# Designing a minibinder against an LprI family protein

A lone tryptophan is the most distinctive residue of this site, a mostly helical surface where leucines, alanines and a methionine lie among charged side chains. The target is a lysozyme inhibitor LprI family protein from Paraburkholderia, possibly a single domain of it.

Target sequence: MPVTKLIFLSLRNIASTIFLVMASYSAYASTIYSVPFDYKRATPTNIYFSGKTEAEISRFCKTQSHASQADVDACAHRDFEKASAELLKRASEVGNAYKSGDVELEENGQPTAGPYFLKSMAAWADFRDAACYAETYALGEASSRYVEFWDCMTRITKALTNELSSPKD

Starting binder, 64 residues: MKLNKMKLEYKILEAGVSADQLAKISDDKLDKMLDKFGNTDETVAVVGSDIHEYLEEHIDELIA

Computed backbone of the complex, before any changes:
Amino acid sequence: MPVTKLIFLSLRNIASTIFLVMASYSAYASTIYSVPFDYKRATPTNIYFSGKTEAEISRFCKTQSHASQADVDACAHRDFEKASAELLKRASEVGNAYKSGDVELEENGQPTAGPYFLKSMAAWADFRDAACYAETYALGEASSRYVEFWDCMTRITKALTNELSSPKD
Amino acid sequence: MKLNKMKLEYKILEAGVSADQLAKISDDKLDKMLDKFGNTDETVAVVGSDIHEYLEEHIDELIA
Repeated sequence: MPVTKLIFLSLRNIASTIFLVMASYSAYASTIYSVPFDYKRATPTNIYFSGKTEAEISRFCKTQSHASQADVDACAHRDFEKASAELLKRASEVGNAYKSGDVELEENGQPTAGPYFLKSMAAWADFRDAACYAETYALGEASSRYVEFWDCMTRITKALTNELSSPKD
Repeated sequence: MKLNKMKLEYKILEAGVSADQLAKISDDKLDKMLDKFGNTDETVAVVGSDIHEYLEEHIDELIA
């Protein structure tokens, strides 16, 4: 009856493995998911690079000579800050155009466009943030995962700026 | 940097305030926020960080 003994031993090993995995998930959940990275609280990069001119920072981020991982992360974060500033500029131009057109719509008792544009921008921001957190956490504990976060944020932010800048034929 | 009201509304949305909540913030309160944050030598990123911190503390008062 050696097969029955082997099955019993295998089931005991499986049960022990399941318990260890569940214990690991519990400890992992309390350490990894207790306080996710909040990108909105990240130090602005001009503060990180305090004492350097914009030209000096640009040269450093281009060459990355002797850059630490924190420096590389800050350079990626800076790319996002620049992309975010460009989106702010373009989105405010589009929003102002809707607001200007809404004056006549309001006078005529019609629904206005501006509030829907603001709703679309809020929903887009939620989409971008969720998508980039998903991509980042799928990498696990990789040392470059925050570079990937900022690169994702930059990519999606630039895509919306490009969309808002496209002519409508 | 200088914010206008539209750019301020955008920074409020970026901080995680919903469009429905933003609609509850009176023009008077938005104008006070413009006075506080909207004309500074700081970068857009620093001003955005300051607005986010302010909203975490005051959003319930702003939408009341």

All structures and binding effects described here come from computer prediction, and none is measured at the bench.

At the start, binder helix 1 lays Met6, Lys7, Tyr10 and Leu13 across a target patch that includes Leu88, Ser92, Leu118 and Met121. Binder helix 4 meets the target around Lys40, Arg41, Pro44 and Glu81. Each mutant is built from, and compared with, the best design so far, called the reference.

## 1. K7E and E9K

With K7E and E9K in helix 1, predicted affinity increases sharply. Binder Glu7 rests against target Leu88 and Ser92 as the lysine did, position 9 still only grazes target Leu118, and binder Met6 gains target Lys99. Better charge placement may be responsible, but the contacts explain little and neither mutation can be credited alone. This mutant becomes the reference.

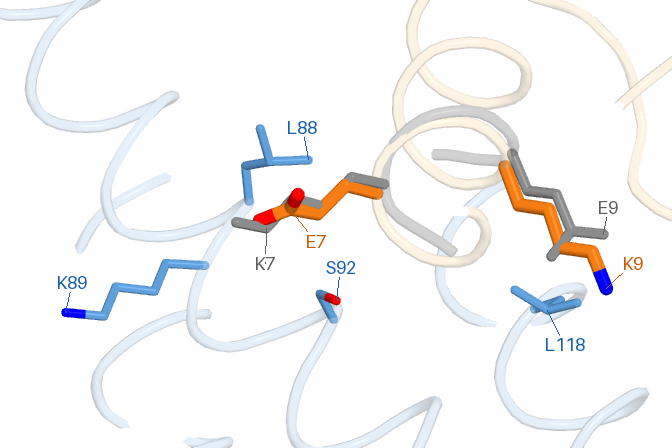
K7E and E9K near target Leu88, Lys89, Ser92 and Leu118, with old side chains gray, new ones orange and target residues blue. Dashes in these pictures mark polar contacts in a single prediction; a bond that most other predictions lack is treated as absent in the text.

## 2. Y10W

Y10W leaves computed binding about the same. Binder Tyr10 touches target Leu87, Leu88 and Met121, and the larger tryptophan also reaches Ala91 and Trp124. Covering more of this hydrophobic patch brings no evident benefit, so the reference keeps tyrosine.

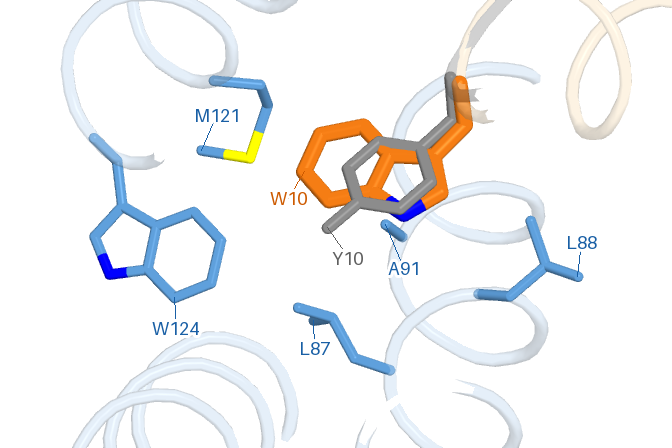
Y10W with target Leu87, Leu88, Ala91, Met121 and Trp124.

## 3. K11L

The K11L mutant ranks higher and becomes the reference. Both side chains lean from helix 1 onto target Leu88, but leucine probably suits that nonpolar neighbour better because it carries no charge. Elsewhere, binder Glu14 gains a salt bridge to target Arg128 and binder Val44 reaches Leu88, while binder Thr43 loses its packing against target Asn46.

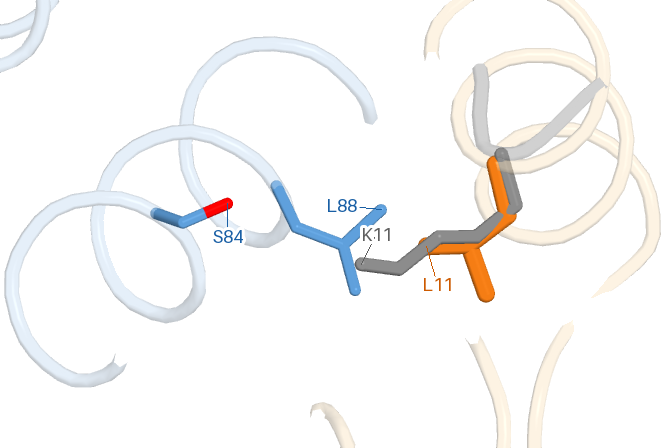
K11L beside target Ser84 and Leu88.

## 4. L22K

L22K, in helix 2, sends computed binding far down. Binder Leu22 only brushes target Leu118, yet the mutant cannot be placed reliably on the target. The leucine may support the binder's own helical packing, which a charge would disturb.

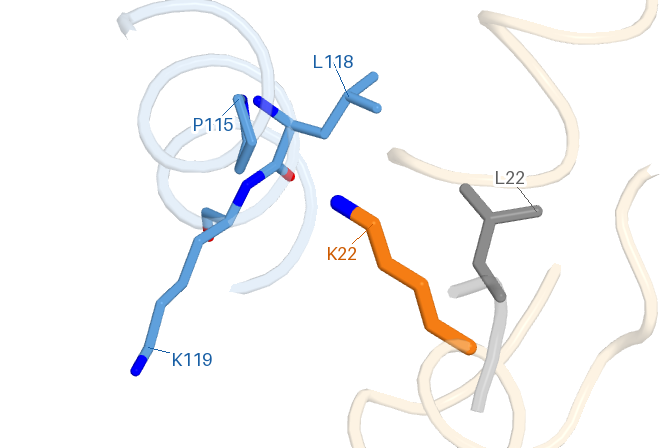
L22K laid onto the earlier design's pose, near target Pro115, Leu118 and Lys119.

## 5. A15W and A45I

Predicted affinity is much lower with A15W and A45I. In the reference, binder Ala15 in helix 1 makes a backbone hydrogen bond to target Lys40, and Ala45 in helix 4 sits against target Glu81. The mutant has no trustworthy binding geometry. Crowding by the larger side chains is plausible, though either could be the cause.

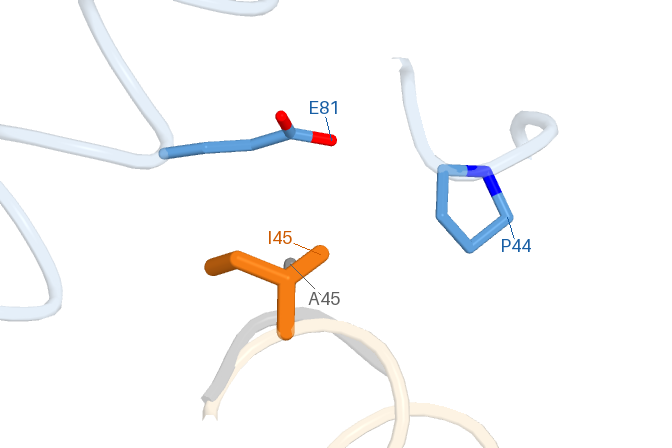
A45I with target Pro44 and Glu81.

## 6. S49Q and E56D

Combining S49Q and E56D in helix 4 leaves the ranking essentially unchanged. Binder Ser49 hardly reaches target Pro44, whereas glutamine lies against it and hydrogen bonds to the backbone of target Lys40 and Ala42. Binder Asp56 keeps the salt bridge to target Arg41 without the close approach to negatively charged Asp38. These attractive contacts yield no net predicted gain, and neither mutation is kept.

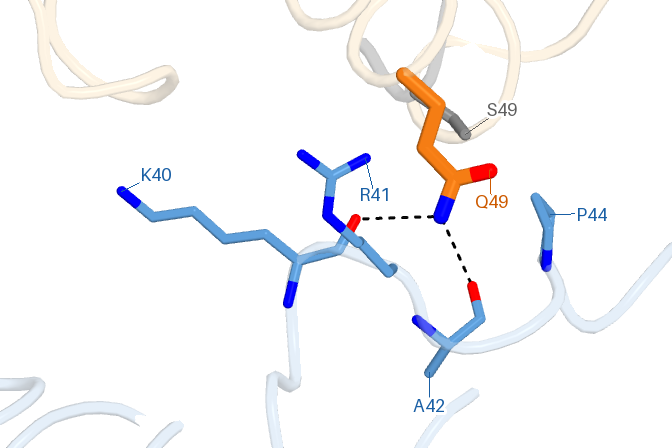
S49Q near target Lys40, Arg41, Ala42 and Pro44.

## 7. Y10L

With Y10L, the modelled interface improves. Binder Leu10 retains target Leu88, Ala91 and Met121 and trades Leu87 for Ser92. Binder Val44 gains target Ala85, while binder Met6 loses target Lys99. A compact, branched hydrophobic side chain seems to fit here better than either aromatic tried. This mutant is the new reference.

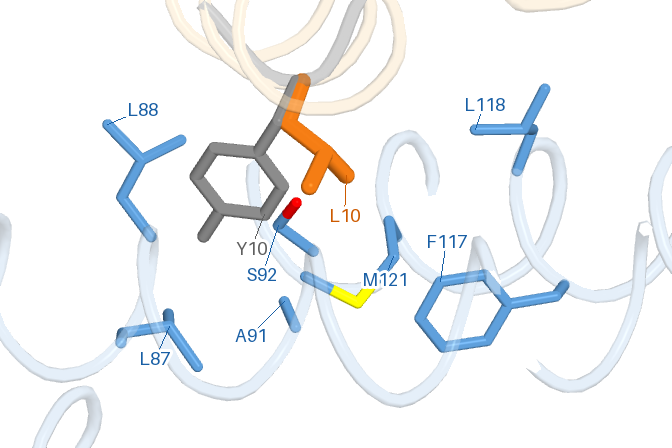
Y10L among target Leu87, Leu88, Ala91, Ser92 and Met121.

## 8. E14Q

Predicted affinity holds steady with E14Q. The salt bridge from binder Glu14 to target Arg128 becomes a hydrogen bond, and binder Leu13 picks up target Ala122. A neutral polar partner apparently serves the arginine about as well. The reference retains glutamate.

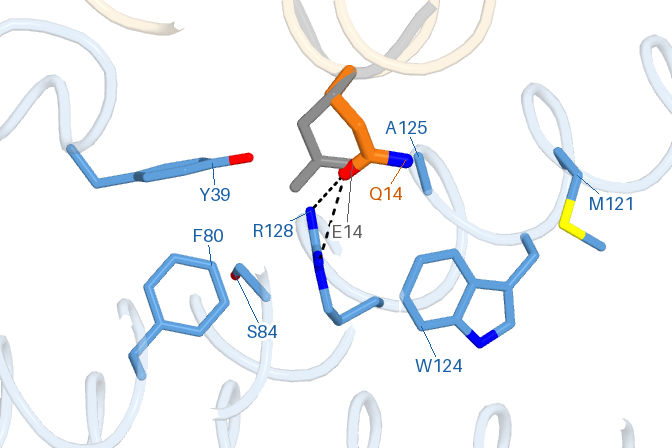
E14Q with target Tyr39, Ser84, Trp124 and Arg128 among its neighbours.

## 9. E7S

The E7S mutant ranks level with the reference and is not adopted. Serine keeps target Leu88 but lets go of Ser92, which also loses its hydrogen bond from binder Asn4. Binder Leu13 gains target Ala122. Position 7 therefore does not appear to need a negative charge.

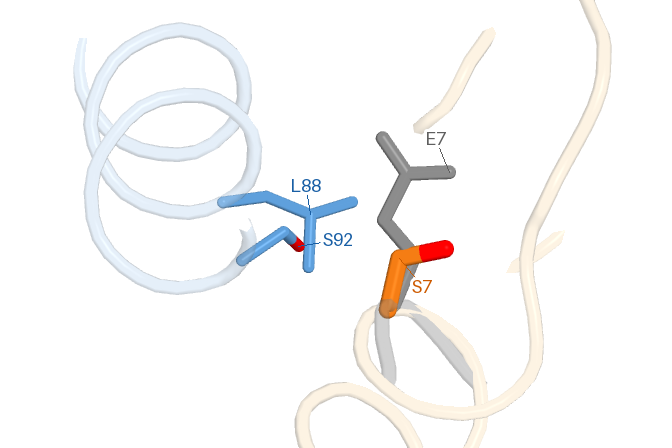
E7S next to target Leu88 and Ser92.

## 10. L13P

Computed binding goes down with L13P. Binder position 13 shifts from target Leu118 to Ala122, and binder Lys9 takes up Leu118. Among other changes, binder Asn4 and Ala15 lose their hydrogen bonds to target Ser92 and Lys40, although binder His52 gains one to the Lys40 backbone. Proline lacks a backbone amide hydrogen and may distort helix 1.

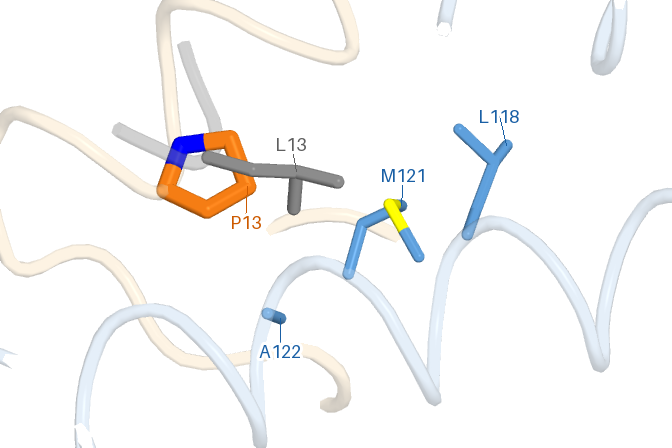
L13P with target Leu118, Met121 and Ala122.

## 11. L10A and L13R

When L10A and L13R come together, predicted affinity decreases steeply. The two binder leucines cover the patch formed by target Leu88, Ala91, Leu118 and Met121, and the mutant finds no dependable placement. Lost hydrophobic bulk and an added charge could both contribute.

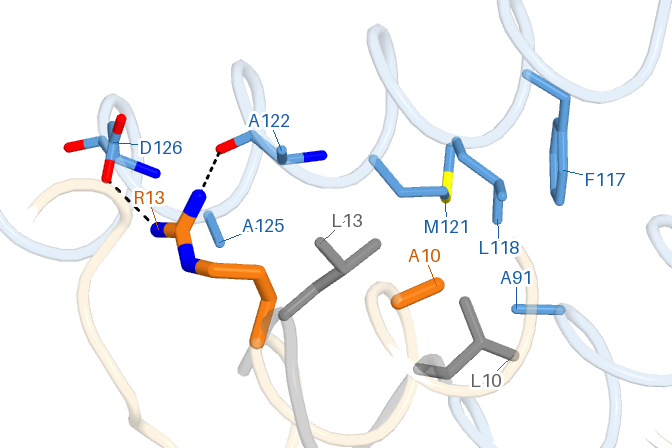
L10A and L13R near target Ala91, Leu118, Met121 and Ala122.

## 12. L13K

L13K on its own ranks far lower. As with proline, binder position 13 moves from target Leu118 to Ala122, and binder Lys9 settles against Leu118. Lysine is comfortable in helices, so the likelier problem is a charged group replacing leucine on a nonpolar surface.

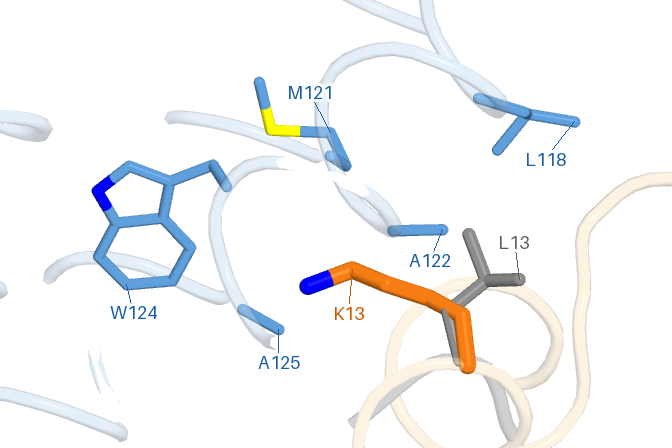
L13K beside target Leu118, Met121, Ala122 and Ala125.

## 13. L10A and A19E

With L10A and A19E, the modelled interface deteriorates badly. Binder Ala10 only skims target Leu88, giving up Ala91, Ser92 and Met121. In helix 2, Glu19 keeps the alanine's contact with target Lys119 and adds Leu118. The lost packing at position 10 is a natural suspect, but a cost from A19E cannot be excluded.

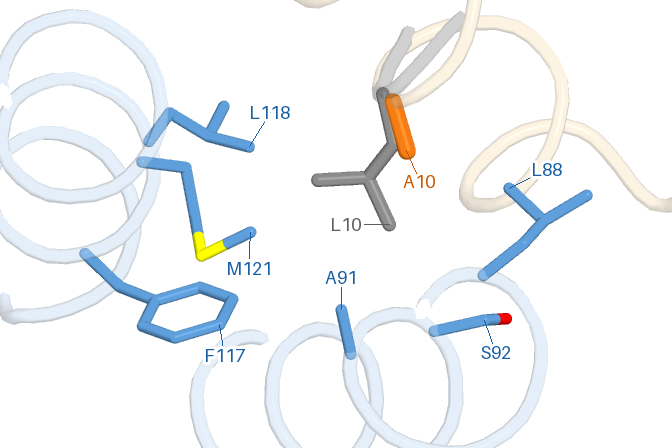
L10A with target Leu88, Ala91, Ser92 and Met121.

## 14. A15R

A15R makes no appreciable difference to computed binding. Binder Arg15 preserves the backbone hydrogen bond to target Lys40 and adds a bond to that residue's backbone, while binder Glu14 gains one to target Ser84. A long, flexible side chain seems to be tolerated here, but the reference keeps alanine.

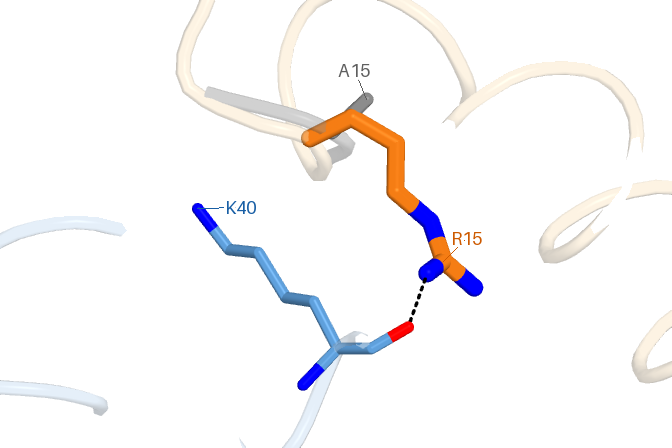
A15R next to target Lys40.

## 15. L10Q

Predicted affinity is lower with L10Q. Binder Gln10 still meets target Leu88, Ala91 and Met121, losing only Ser92. Since glutamine is close to leucine in size, the cost probably comes from holding a polar amide against nonpolar neighbours.

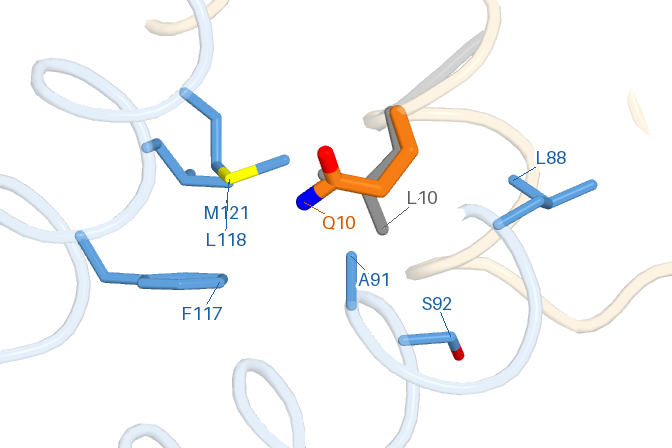
L10Q among target Leu88, Ala91, Ser92 and Met121.

## 16. M6L and E14P

The mutant carrying M6L and E14P ranks much lower. Binder Leu6 touches target Ser92, Gly95 and Asn96 just as methionine does. Pro14 gives up the salt bridge to target Arg128, and the hydrogen bonds from binder Asn4 and Ala15 disappear. Because glutamine is tolerated at 14, helix distortion is a likelier cause than the missing charge, although M6L is not tested separately.

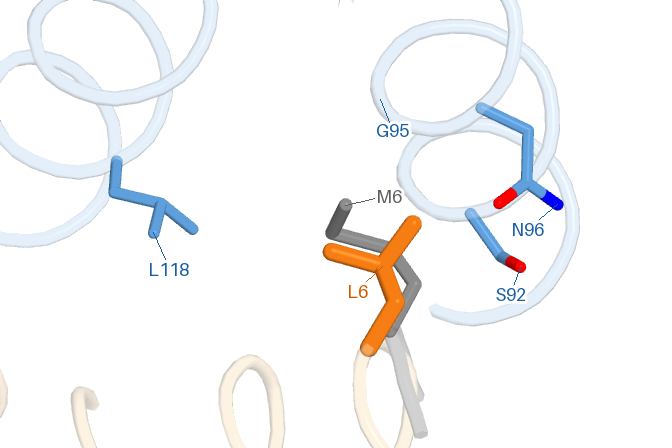
M6L near target Ser92, Gly95, Asn96 and Leu118.

## 17. L13I and T43N

L13I with T43N leaves predicted affinity roughly where it is. Binder Ile13 keeps target Leu118 and adds Met121 and Ala122, consistent with one aliphatic residue standing in for another. Binder loop position 43 stays at the fringe of target Asn46, and binder Val44 loses target Leu88. Neither mutation is carried forward.

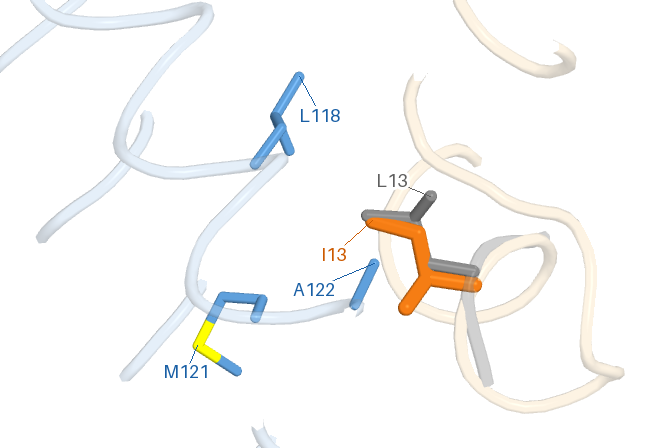
L13I with target Leu118, Met121 and Ala122.

## The final design and what the target wants

The best design overall is mutant 7, which carries K7E, E9K, Y10L and K11L. It ranks far higher than the start, and its interface is predicted with confidence.

Final sequence: MKLNKMELKLLILEAGVSADQLAKISDDKLDKMLDKFGNTDETVAVVGSDIHEYLEEHIDELIA

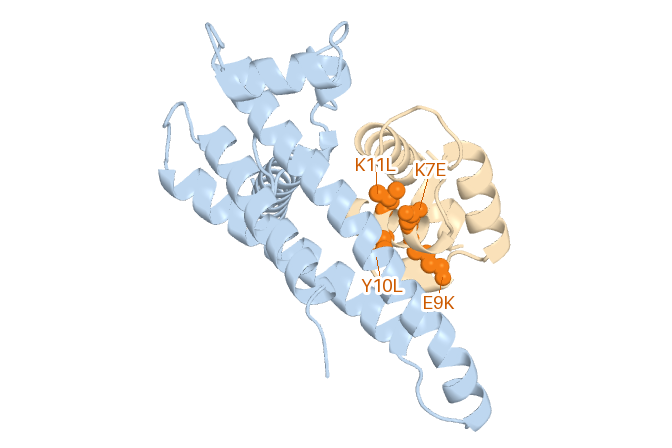
The final complex, with the target pale blue, the binder pale orange and side chains that differ from the start as orange spheres.

The predictions favor an aliphatic face on binder helix 1, set against target Leu88, Ala91, Leu118 and Met121. At position 10, leucine does better than aromatics or glutamine. Position 11 prefers leucine to lysine, and position 13 suits leucine or, apparently, isoleucine.

The polar surroundings are more permissive. Glutamate or glutamine at binder position 14 can partner target Arg128, and alanine or arginine at 15 maintains the backbone bond to target Lys40. Binder Glu7 and Lys9 are favored as a pair over the starting residues, though serine also serves at 7. On helix 4, either acidic residue at 56 reaches target Arg41, and extra hydrogen bonds from position 49 show no benefit.

The predictions argue against proline in helix 1, a positive charge at 13 and lysine at 22. Alanine at 10 and the bulky combination of Trp15 and Ile45 also look worth avoiding, though that evidence comes only from double mutants.